User: The target is a BON domain-containing protein from Blastopirellula.

Target sequence: MNAISTELEIMAGEDRRASSDAILTTAARQLLDASGRAELSRLYCAACDGEVVLCGTVPTDTLKLSAVRLVSRLTSVRRVSDFIEVAH

Starting nanobody, numbered sequentially along the chain: QVQLQESGGGLVQPGGSLRLSCAASGGTISPYTMSWVRQAPGEGREWVSSIQPRGDTTFYADSVKGRFTIARDNVKNTLYLLMDSLKSDDTAVYYCAKPKSDDRYPSKFHWGQGTQVTVSS

Predicted starting complex, target first:
Amino acid sequence: MNAISTELEIMAGEDRRASSDAILTTAARQLLDASGRAELSRLYCAACDGEVVLCGTVPTDTLKLSAVRLVSRLTSVRRVSDFIEVAH
Amino acid sequence: QVQLQESGGGLVQPGGSLRLSCAASGGTISPYTMSWVRQAPGEGREWVSSIQPRGDTTFYADSVKGRFTIARDNVKNTLYLLMDSLKSDDTAVYYCAKPKSDDRYPSKFHWGQGTQVTVSS
Repeated sequence: MNAISTELEIMAGEDRRASSDAILTTAARQLLDASGRAELSRLYCAACDGEVVLCGTVPTDTLKLSAVRLVSRLTSVRRVSDFIEVAH
Repeated sequence: QVQLQESGGGLVQPGGSLRLSCAASGGTISPYTMSWVRQAPGEGREWVSSIQPRGDTTFYADSVKGRFTIARDNVKNTLYLLMDSLKSDDTAVYYCAKPKSDDRYPSKFHWGQGTQVTVSS
């Protein structure tokens, strides 16, 4: 009984987290696209439990910083892991 | 100075499995979100997976979801990547990454030397 109930609670928690993560990923994607910068639109982003990962290549440190700043404006973002490369 | 040493790579056939390890020394991984990042020849970095400090929250790139499992052991100061159902597209050097600070927006990381994973028939 407890083991089955715990398994169902874990599965339900995973579904809720997956939905919340998808919403945050979409919001981060929309902010990057709305920037008007193609370089930011090409970035990969993914979110989990308020942590956002950014990855890809931009030509300047200024654009790298802009991507992090834009995404950090979302209220549900707790951390940003910035794996963006700068390729001059 | 923190040092990260990846191991466990090798040559494997499609559909095979590997377990990567990243042993940390000179500093603890405990308070940090740890990540695996890979790079194939001639390509940019690709984020693979991250795990939060307590180890109960994990996330994955879409390309590896359902096939890879990230884990950590804070007592052993070690990060793991369990890779199943390997495909040729998984061929890359795999790196473990630790943020240089516990800032909310880390952009600088300690990286290991990497471990080569080759998936070929």

All structures and binding outcomes here are computed predictions, not measurements.

Does changing the binder's Phe59 to Leu make it stick better?

Reply: No, predicted binding is worse. In CDR2, Phe59 lies against the target's strand residues Cys48, Glu51 and Val53. Leucine reaches only Cys48, which suggests that the broad ring is needed to span this patch. The starting design remains the reference.

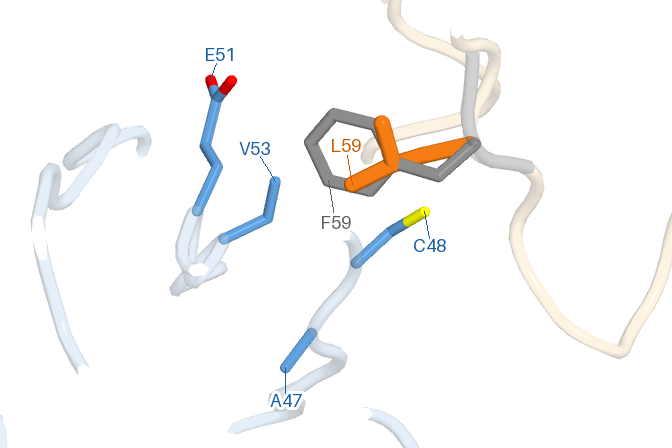
Binder Phe59 (gray) to Leu (orange), with target Ala47, Cys48, Glu51 and Val53 in blue. The close-ups each come from a single predicted structure, whose polar contacts are dashed; the text follows the consensus of the predictions, so the two can differ.

User: Which way does affinity move with Phe59 to Lys plus Phe109 to Asp?

Reply: Sharply downward, by prediction. Charges replace both the CDR2 ring and a CDR3 ring that rests on target Asp82 and Phe83. No reliable pose emerges, so the new contacts are unknown. Lost aromatic packing is a plausible cause, but neither change can be singled out.

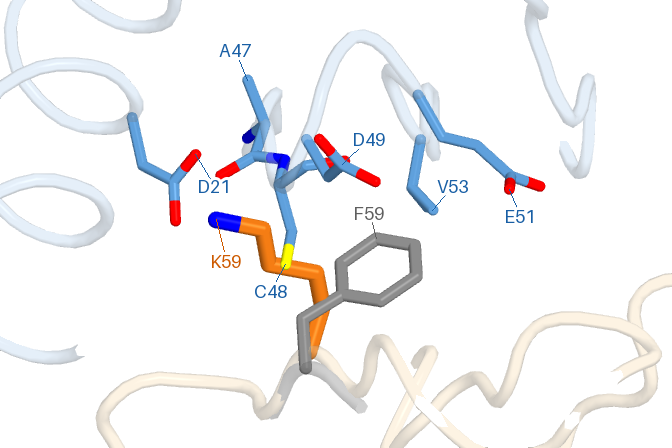
Phe59 to Lys, overlaid on the earlier pose near target Cys48, Glu51 and Val53.

User: Would Pro106 to Thr bind more weakly than the reference, or more strongly?

Reply: Much more strongly, the predictions say. Pro106 in CDR3 makes a backbone hydrogen bond with target Asp82. Threonine keeps it, pairs with the backbone of target Val80 too, and hydrogen-bonds to target Arg79. Unlike proline it has a backbone NH, which probably lets the loop pair more fully with the target strand. Nearby, binder Tyr105 gains a hydrogen bond to target Asp82, and binder Ser107 to target Lys64. This candidate becomes the reference.

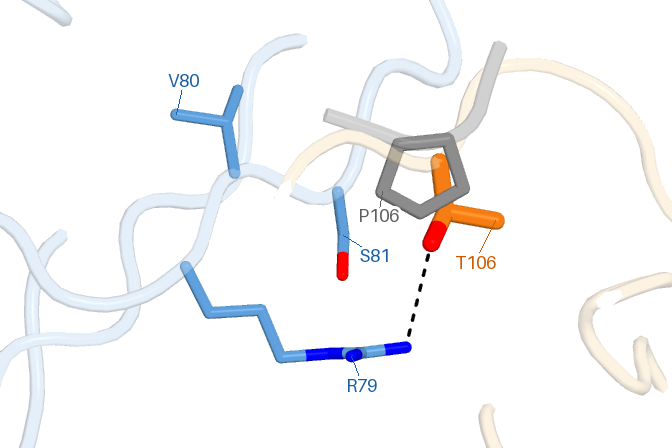
Pro106 to Thr, beside target Arg79, Val80 and Ser81.

User: Classify binding with Phe59 to Leu plus Thr106 to Ile as increased, decreased or unchanged.

Reply: Decreased, as modelled. Leu59 touches target Ala46 and Cys48 but lets go of Glu51 and Val53. Ile106 preserves the backbone pairing, while its hydrogen bond to target Arg79 gives way to packing. Leu59 was already unfavorable alone, so isoleucine's share is unclear.

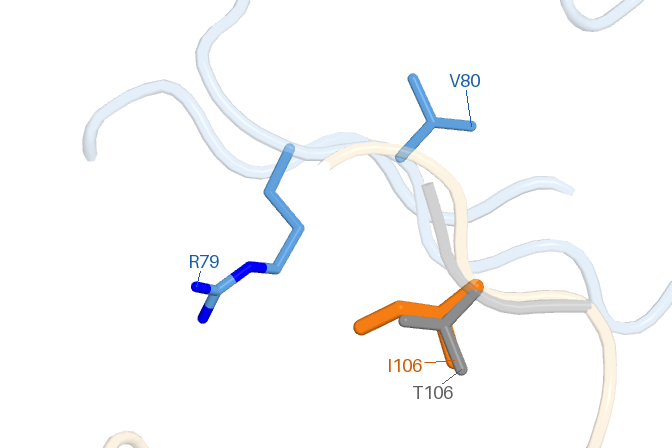
Thr106 to Ile, beside target Arg79 and Val80.

User: Does Asp102 to Ile plus Ser107 to Asp improve binding?

Reply: No, predicted binding stays roughly where it was, and the reference stands. In CDR3, position 102 holds target Arg79 through its backbone, which isoleucine also does. Ser107 hydrogen-bonds to target Lys64 and Asp82, whereas aspartate forms a salt bridge with the lysine but sits near the like charge of Asp82. Attraction and repulsion may cancel.

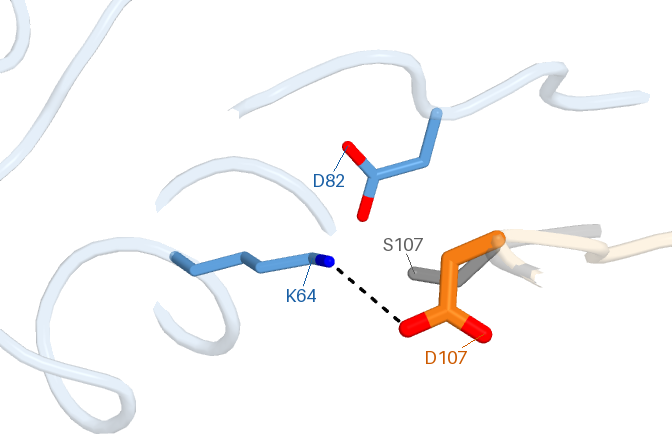
Ser107 to Asp, with target Lys64 and Asp82.

User: Predict how Ser50 to Arg plus Ser101 to Phe shifts affinity.

Reply: Affinity is expected to drop steeply. Ser50 in CDR2 only grazes target Val53, and Ser101 in CDR3 only grazes target Arg79. The candidate cannot be placed on the target with confidence. Either large side chain might crowd the interface, but their effects cannot be separated.

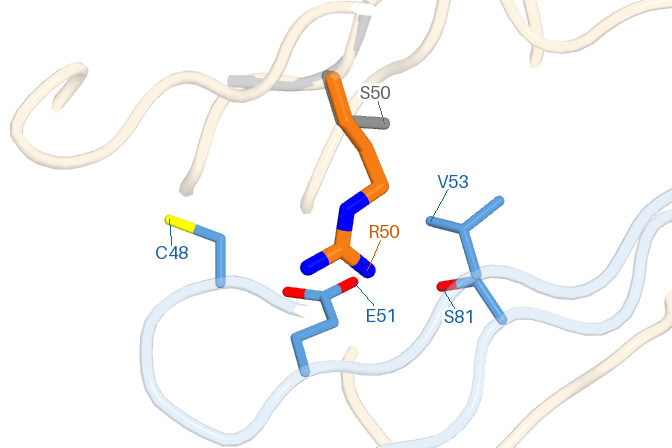
Ser50 to Arg, overlaid on the earlier pose near target Cys48, Glu51, Val53 and Ser81.

User: Is Ser35 to Asp weaker or stronger than the reference?

Reply: Probably neither, as computed binding is about equal. Both side chains at this CDR1 position rest against target Phe83, so the charge seems tolerated. Binder Thr33 loses its packing against target Glu51 at little apparent cost. Ser35 stays.

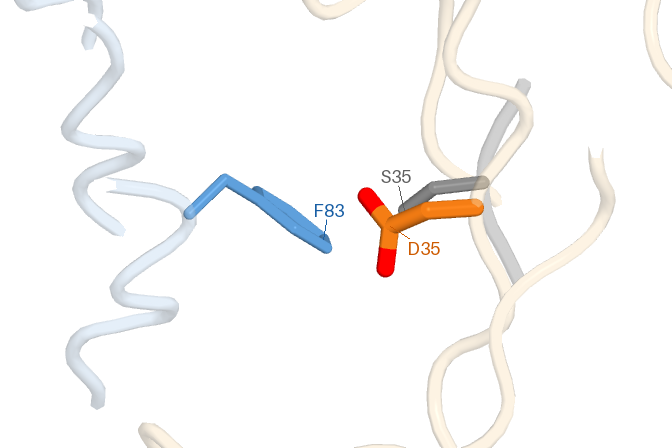
Ser35 to Asp, next to target Phe83.

User: How would you classify the effect of Thr33 to His?

Reply: Predicted binding is decreased. Thr33 in CDR1 sits against target Glu51 and hydrogen-bonds to it. Histidine makes those contacts with target Arg79 instead, and binder Asp102 loses its backbone bond to that arginine. The new partner apparently does not make up for Glu51.

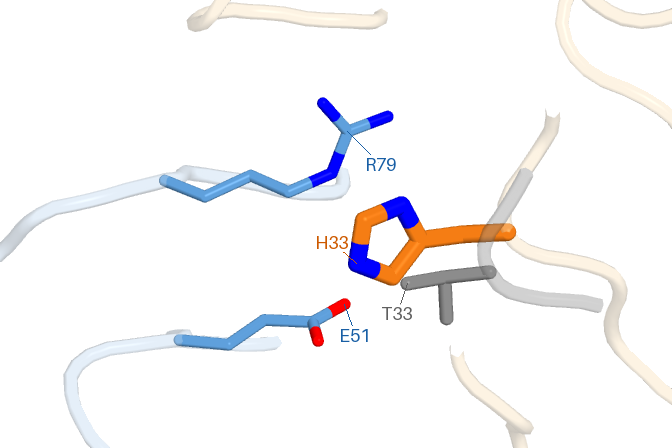
Thr33 to His, with target Glu51 and Arg79.

User: Does the binder stick better with Thr58 to Ala plus Phe109 to Tyr?

Reply: Yes, modelled binding improves. Tyr109 retains the ring contact with target Phe83, and adds packing against target Asp82 and a hydrogen bond to its backbone. Position 58 in CDR2 hardly reaches target Cys48 either way. Elsewhere, contacts form with target Ala47 and Tyr44, while binder Asp102 and Ser107 lose hydrogen bonds. The tyrosine hydroxyl is a plausible contributor, though neither change is tested alone. Both enter the reference.

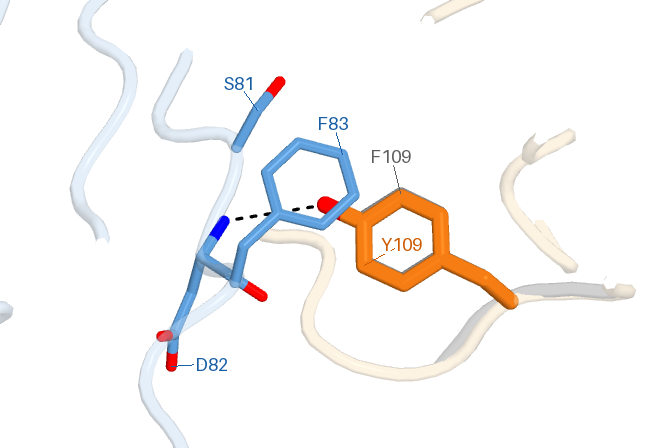
Phe109 to Tyr, with the old binder overlaid on the new pose beside target Ser81, Asp82 and Phe83.

User: In which direction does Tyr105 to Val move affinity?

Reply: Neither, with predicted affinity about unchanged. Tyr105 in CDR3 contacts target Val68, Val80 and Asp82, hydrogen-bonding to the last. Valine gives up Asp82 but keeps the two nonpolar partners, which may be enough. Binder Ser107 also regains its bond to Asp82, possibly compensating. The reference keeps tyrosine.

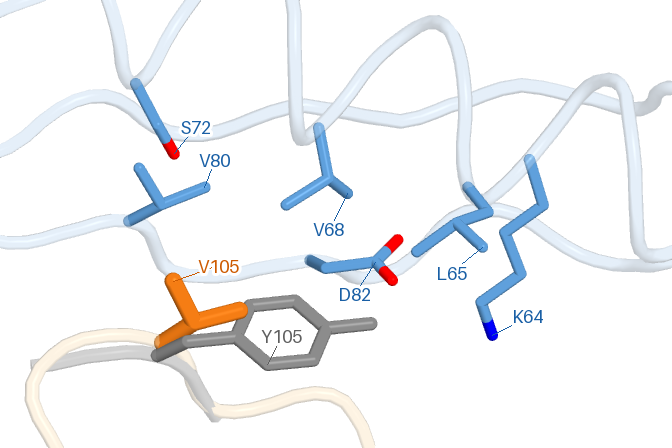
Tyr105 to Val, with target residues including Val68, Val80 and Asp82.

User: Would Gly55 to Arg weaken binding or strengthen it?

Reply: It is predicted to strengthen it. Gly55 in CDR2 has no lasting target contact, while the long, positive arginine forms a salt bridge with Asp49 in a target loop. That charge pairing probably explains the gain, perhaps helped by a further hydrogen bond from binder Asp62 to target Tyr44. Arg55 is carried forward.

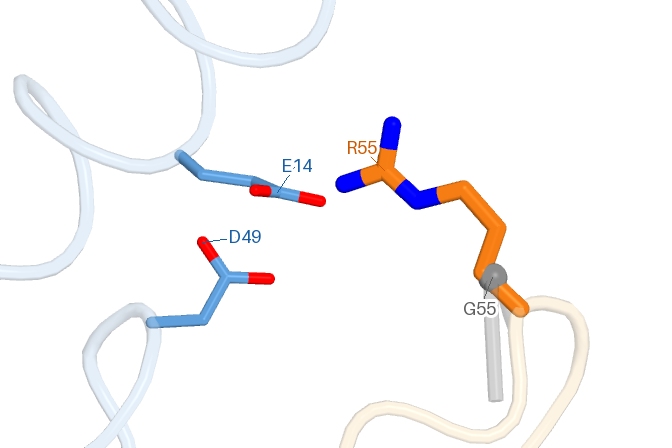
Gly55 to Arg, with target Glu14 and Asp49.

User: Is binding increased, decreased or unchanged with Ser101 to Asp?

Reply: Greatly decreased, in the prediction. Both residues merely brush target Arg79, so the local contacts do not explain it. The whole binder shifts: its framework Val37 leaves target Phe83, and its Arg45 loses a backbone hydrogen bond to target Glu85. Binder Arg54 gains a salt bridge with target Asp49 but also approaches the like charge of target Arg17.

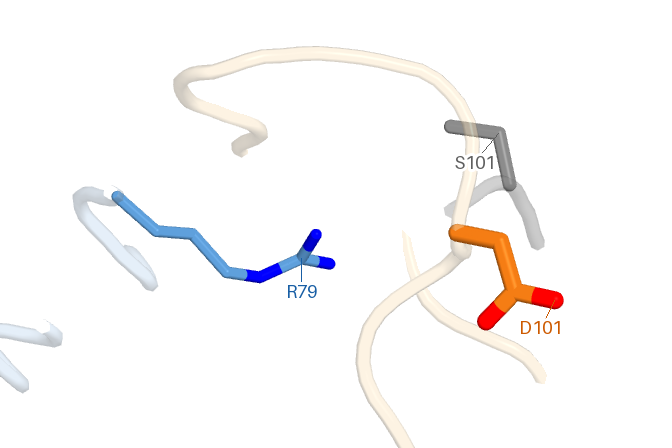
Ser101 to Asp, near target Arg79.

User: Does Phe59 to Leu plus Tyr109 to Gln give better binding?

Reply: No, computed binding is far worse. Phe59 covers target Ala47, Cys48, Glu51 and Val53, whereas leucine meets only Ala46. Gln109 keeps the bond to the target's Asp82 backbone and still touches Phe83, but no longer packs against Asp82. The pose moves, again breaking those contacts of binder Val37 and Arg45. The two rings may together help seat the binder.

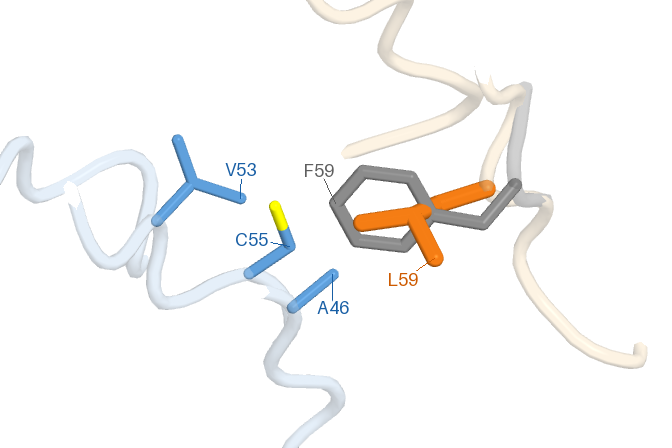
Phe59 to Leu, with the old binder overlaid on the new pose near target Ala46, Val53 and Cys55.

User: Which way does Ser35 to Gly shift affinity?

Reply: Downward, by a large predicted margin. Serine rests against target Phe83, and glycine scarcely reaches it. The binder slips, with its Thr33 moving onto target Val53 and Phe83 and its Val37 and Arg45 losing contacts. Since aspartate was tolerated, the position seems to need a side chain to fill the space, though not necessarily serine's.

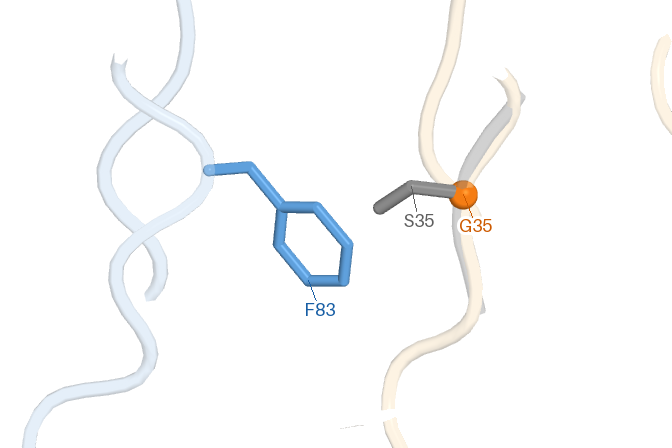
Ser35 to Gly, with the old binder overlaid on the new pose beside target Phe83.

User: Would Asp102 to Gly be weaker than the reference, or stronger?

Reply: The two are predicted to bind about equally. In the current reference Asp102 has only a glancing contact with target Arg79, as does glycine. Its side chain appears to contribute little, in keeping with the earlier candidate carrying isoleucine. The change is not kept.

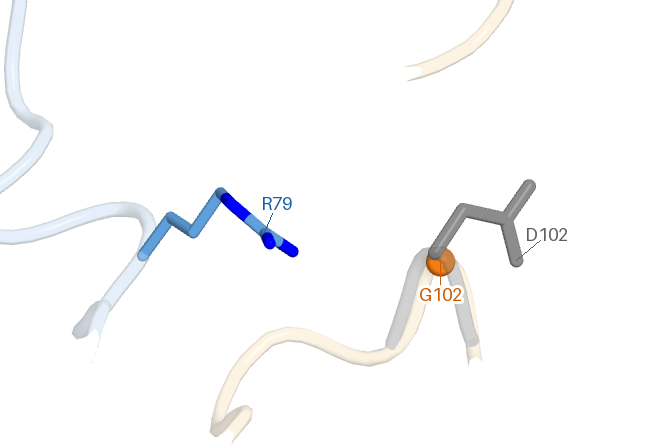
Asp102 to Gly, near target Arg79.

User: Classify the effect of Ala58 to Ile.

Reply: Modelled binding is greatly decreased. Either residue just skims target Cys48, but with isoleucine, binder Asp62 loses its hydrogen bonds to target Tyr44. The effect may be indirect, with extra bulk disturbing this stretch of the binder. The contacts do not account for so large a drop.

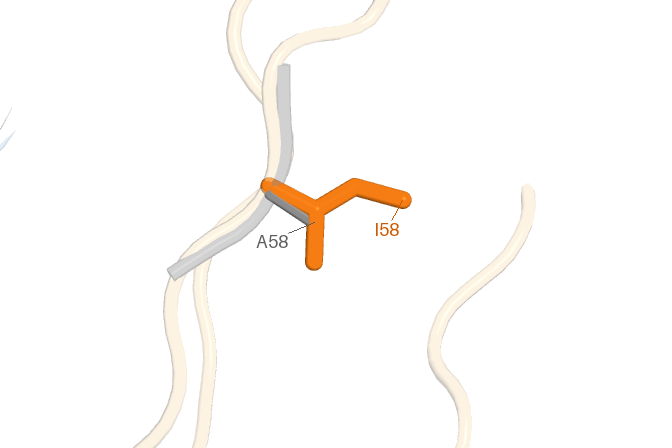
Ala58 to Ile, with no target residue close enough to draw.

User: Does Thr33 to Asn plus Arg104 to Trp make the binder stick better?

Reply: No, expected binding stays about level. Asn33 keeps threonine's hydrogen bond and packing with target Glu51, unlike histidine, and also touches target Arg79. In CDR3, Trp104 retains the backbone pairing with target Val80 and adds packing against it and target Ser72. The extra contacts bring no evident gain, so neither change is kept.

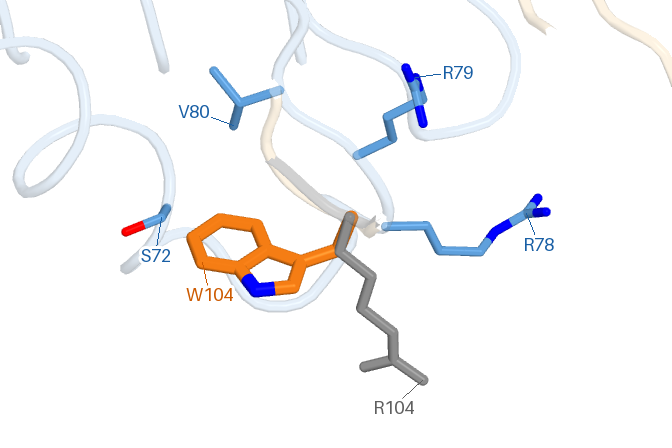
Arg104 to Trp, with target Ser72, Arg78, Arg79 and Val80.

User: Which candidate ranks highest overall, and what does this target want from a binder?

Reply: The best combines Gly55 to Arg, Thr58 to Ala, Pro106 to Thr and Phe109 to Tyr. It is predicted to bind far better than the start, with a confidently modelled interface.

Its sequence: QVQLQESGGGLVQPGGSLRLSCAASGGTISPYTMSWVRQAPGEGREWVSSIQPRRDTAFYADSVKGRFTIARDNVKNTLYLLMDSLKSDDTAVYYCAKPKSDDRYTSKYHWGQGTQVTVSS

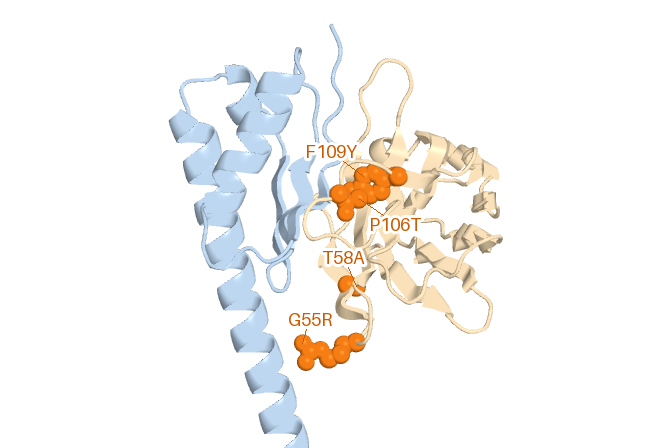
The whole final complex, with the target pale blue, the binder pale orange and side chains that differ from the start as orange spheres.

The predictions favor a CDR3 whose backbone pairs with the target strand at Val80 and Asp82, with threonine at binder position 106 also bonding to target Arg79. They favor aromatic rings at binder positions 59 and 109: phenylalanine across the target's Cys48, Glu51 and Val53, and tyrosine against its Asp82 and Phe83. Binder Ser35 and the framework residues Val37, Trp47 and Trp111 also gather around that Phe83. Among the polar contacts, they favor a compact hydrogen-bonding residue at 33 for target Glu51, and arginine at 55 for target Asp49.

Binder positions 102, 104, 105 and 107 appear more forgiving, at least for the changes tried. The predictions argue against proline at 106, glycine at 35, histidine at 33, isoleucine at 58, aspartate at 101 and losing the ring at 59. They also disfavor enlarging 50 and 101 together, so a position with little target contact is not necessarily free to change.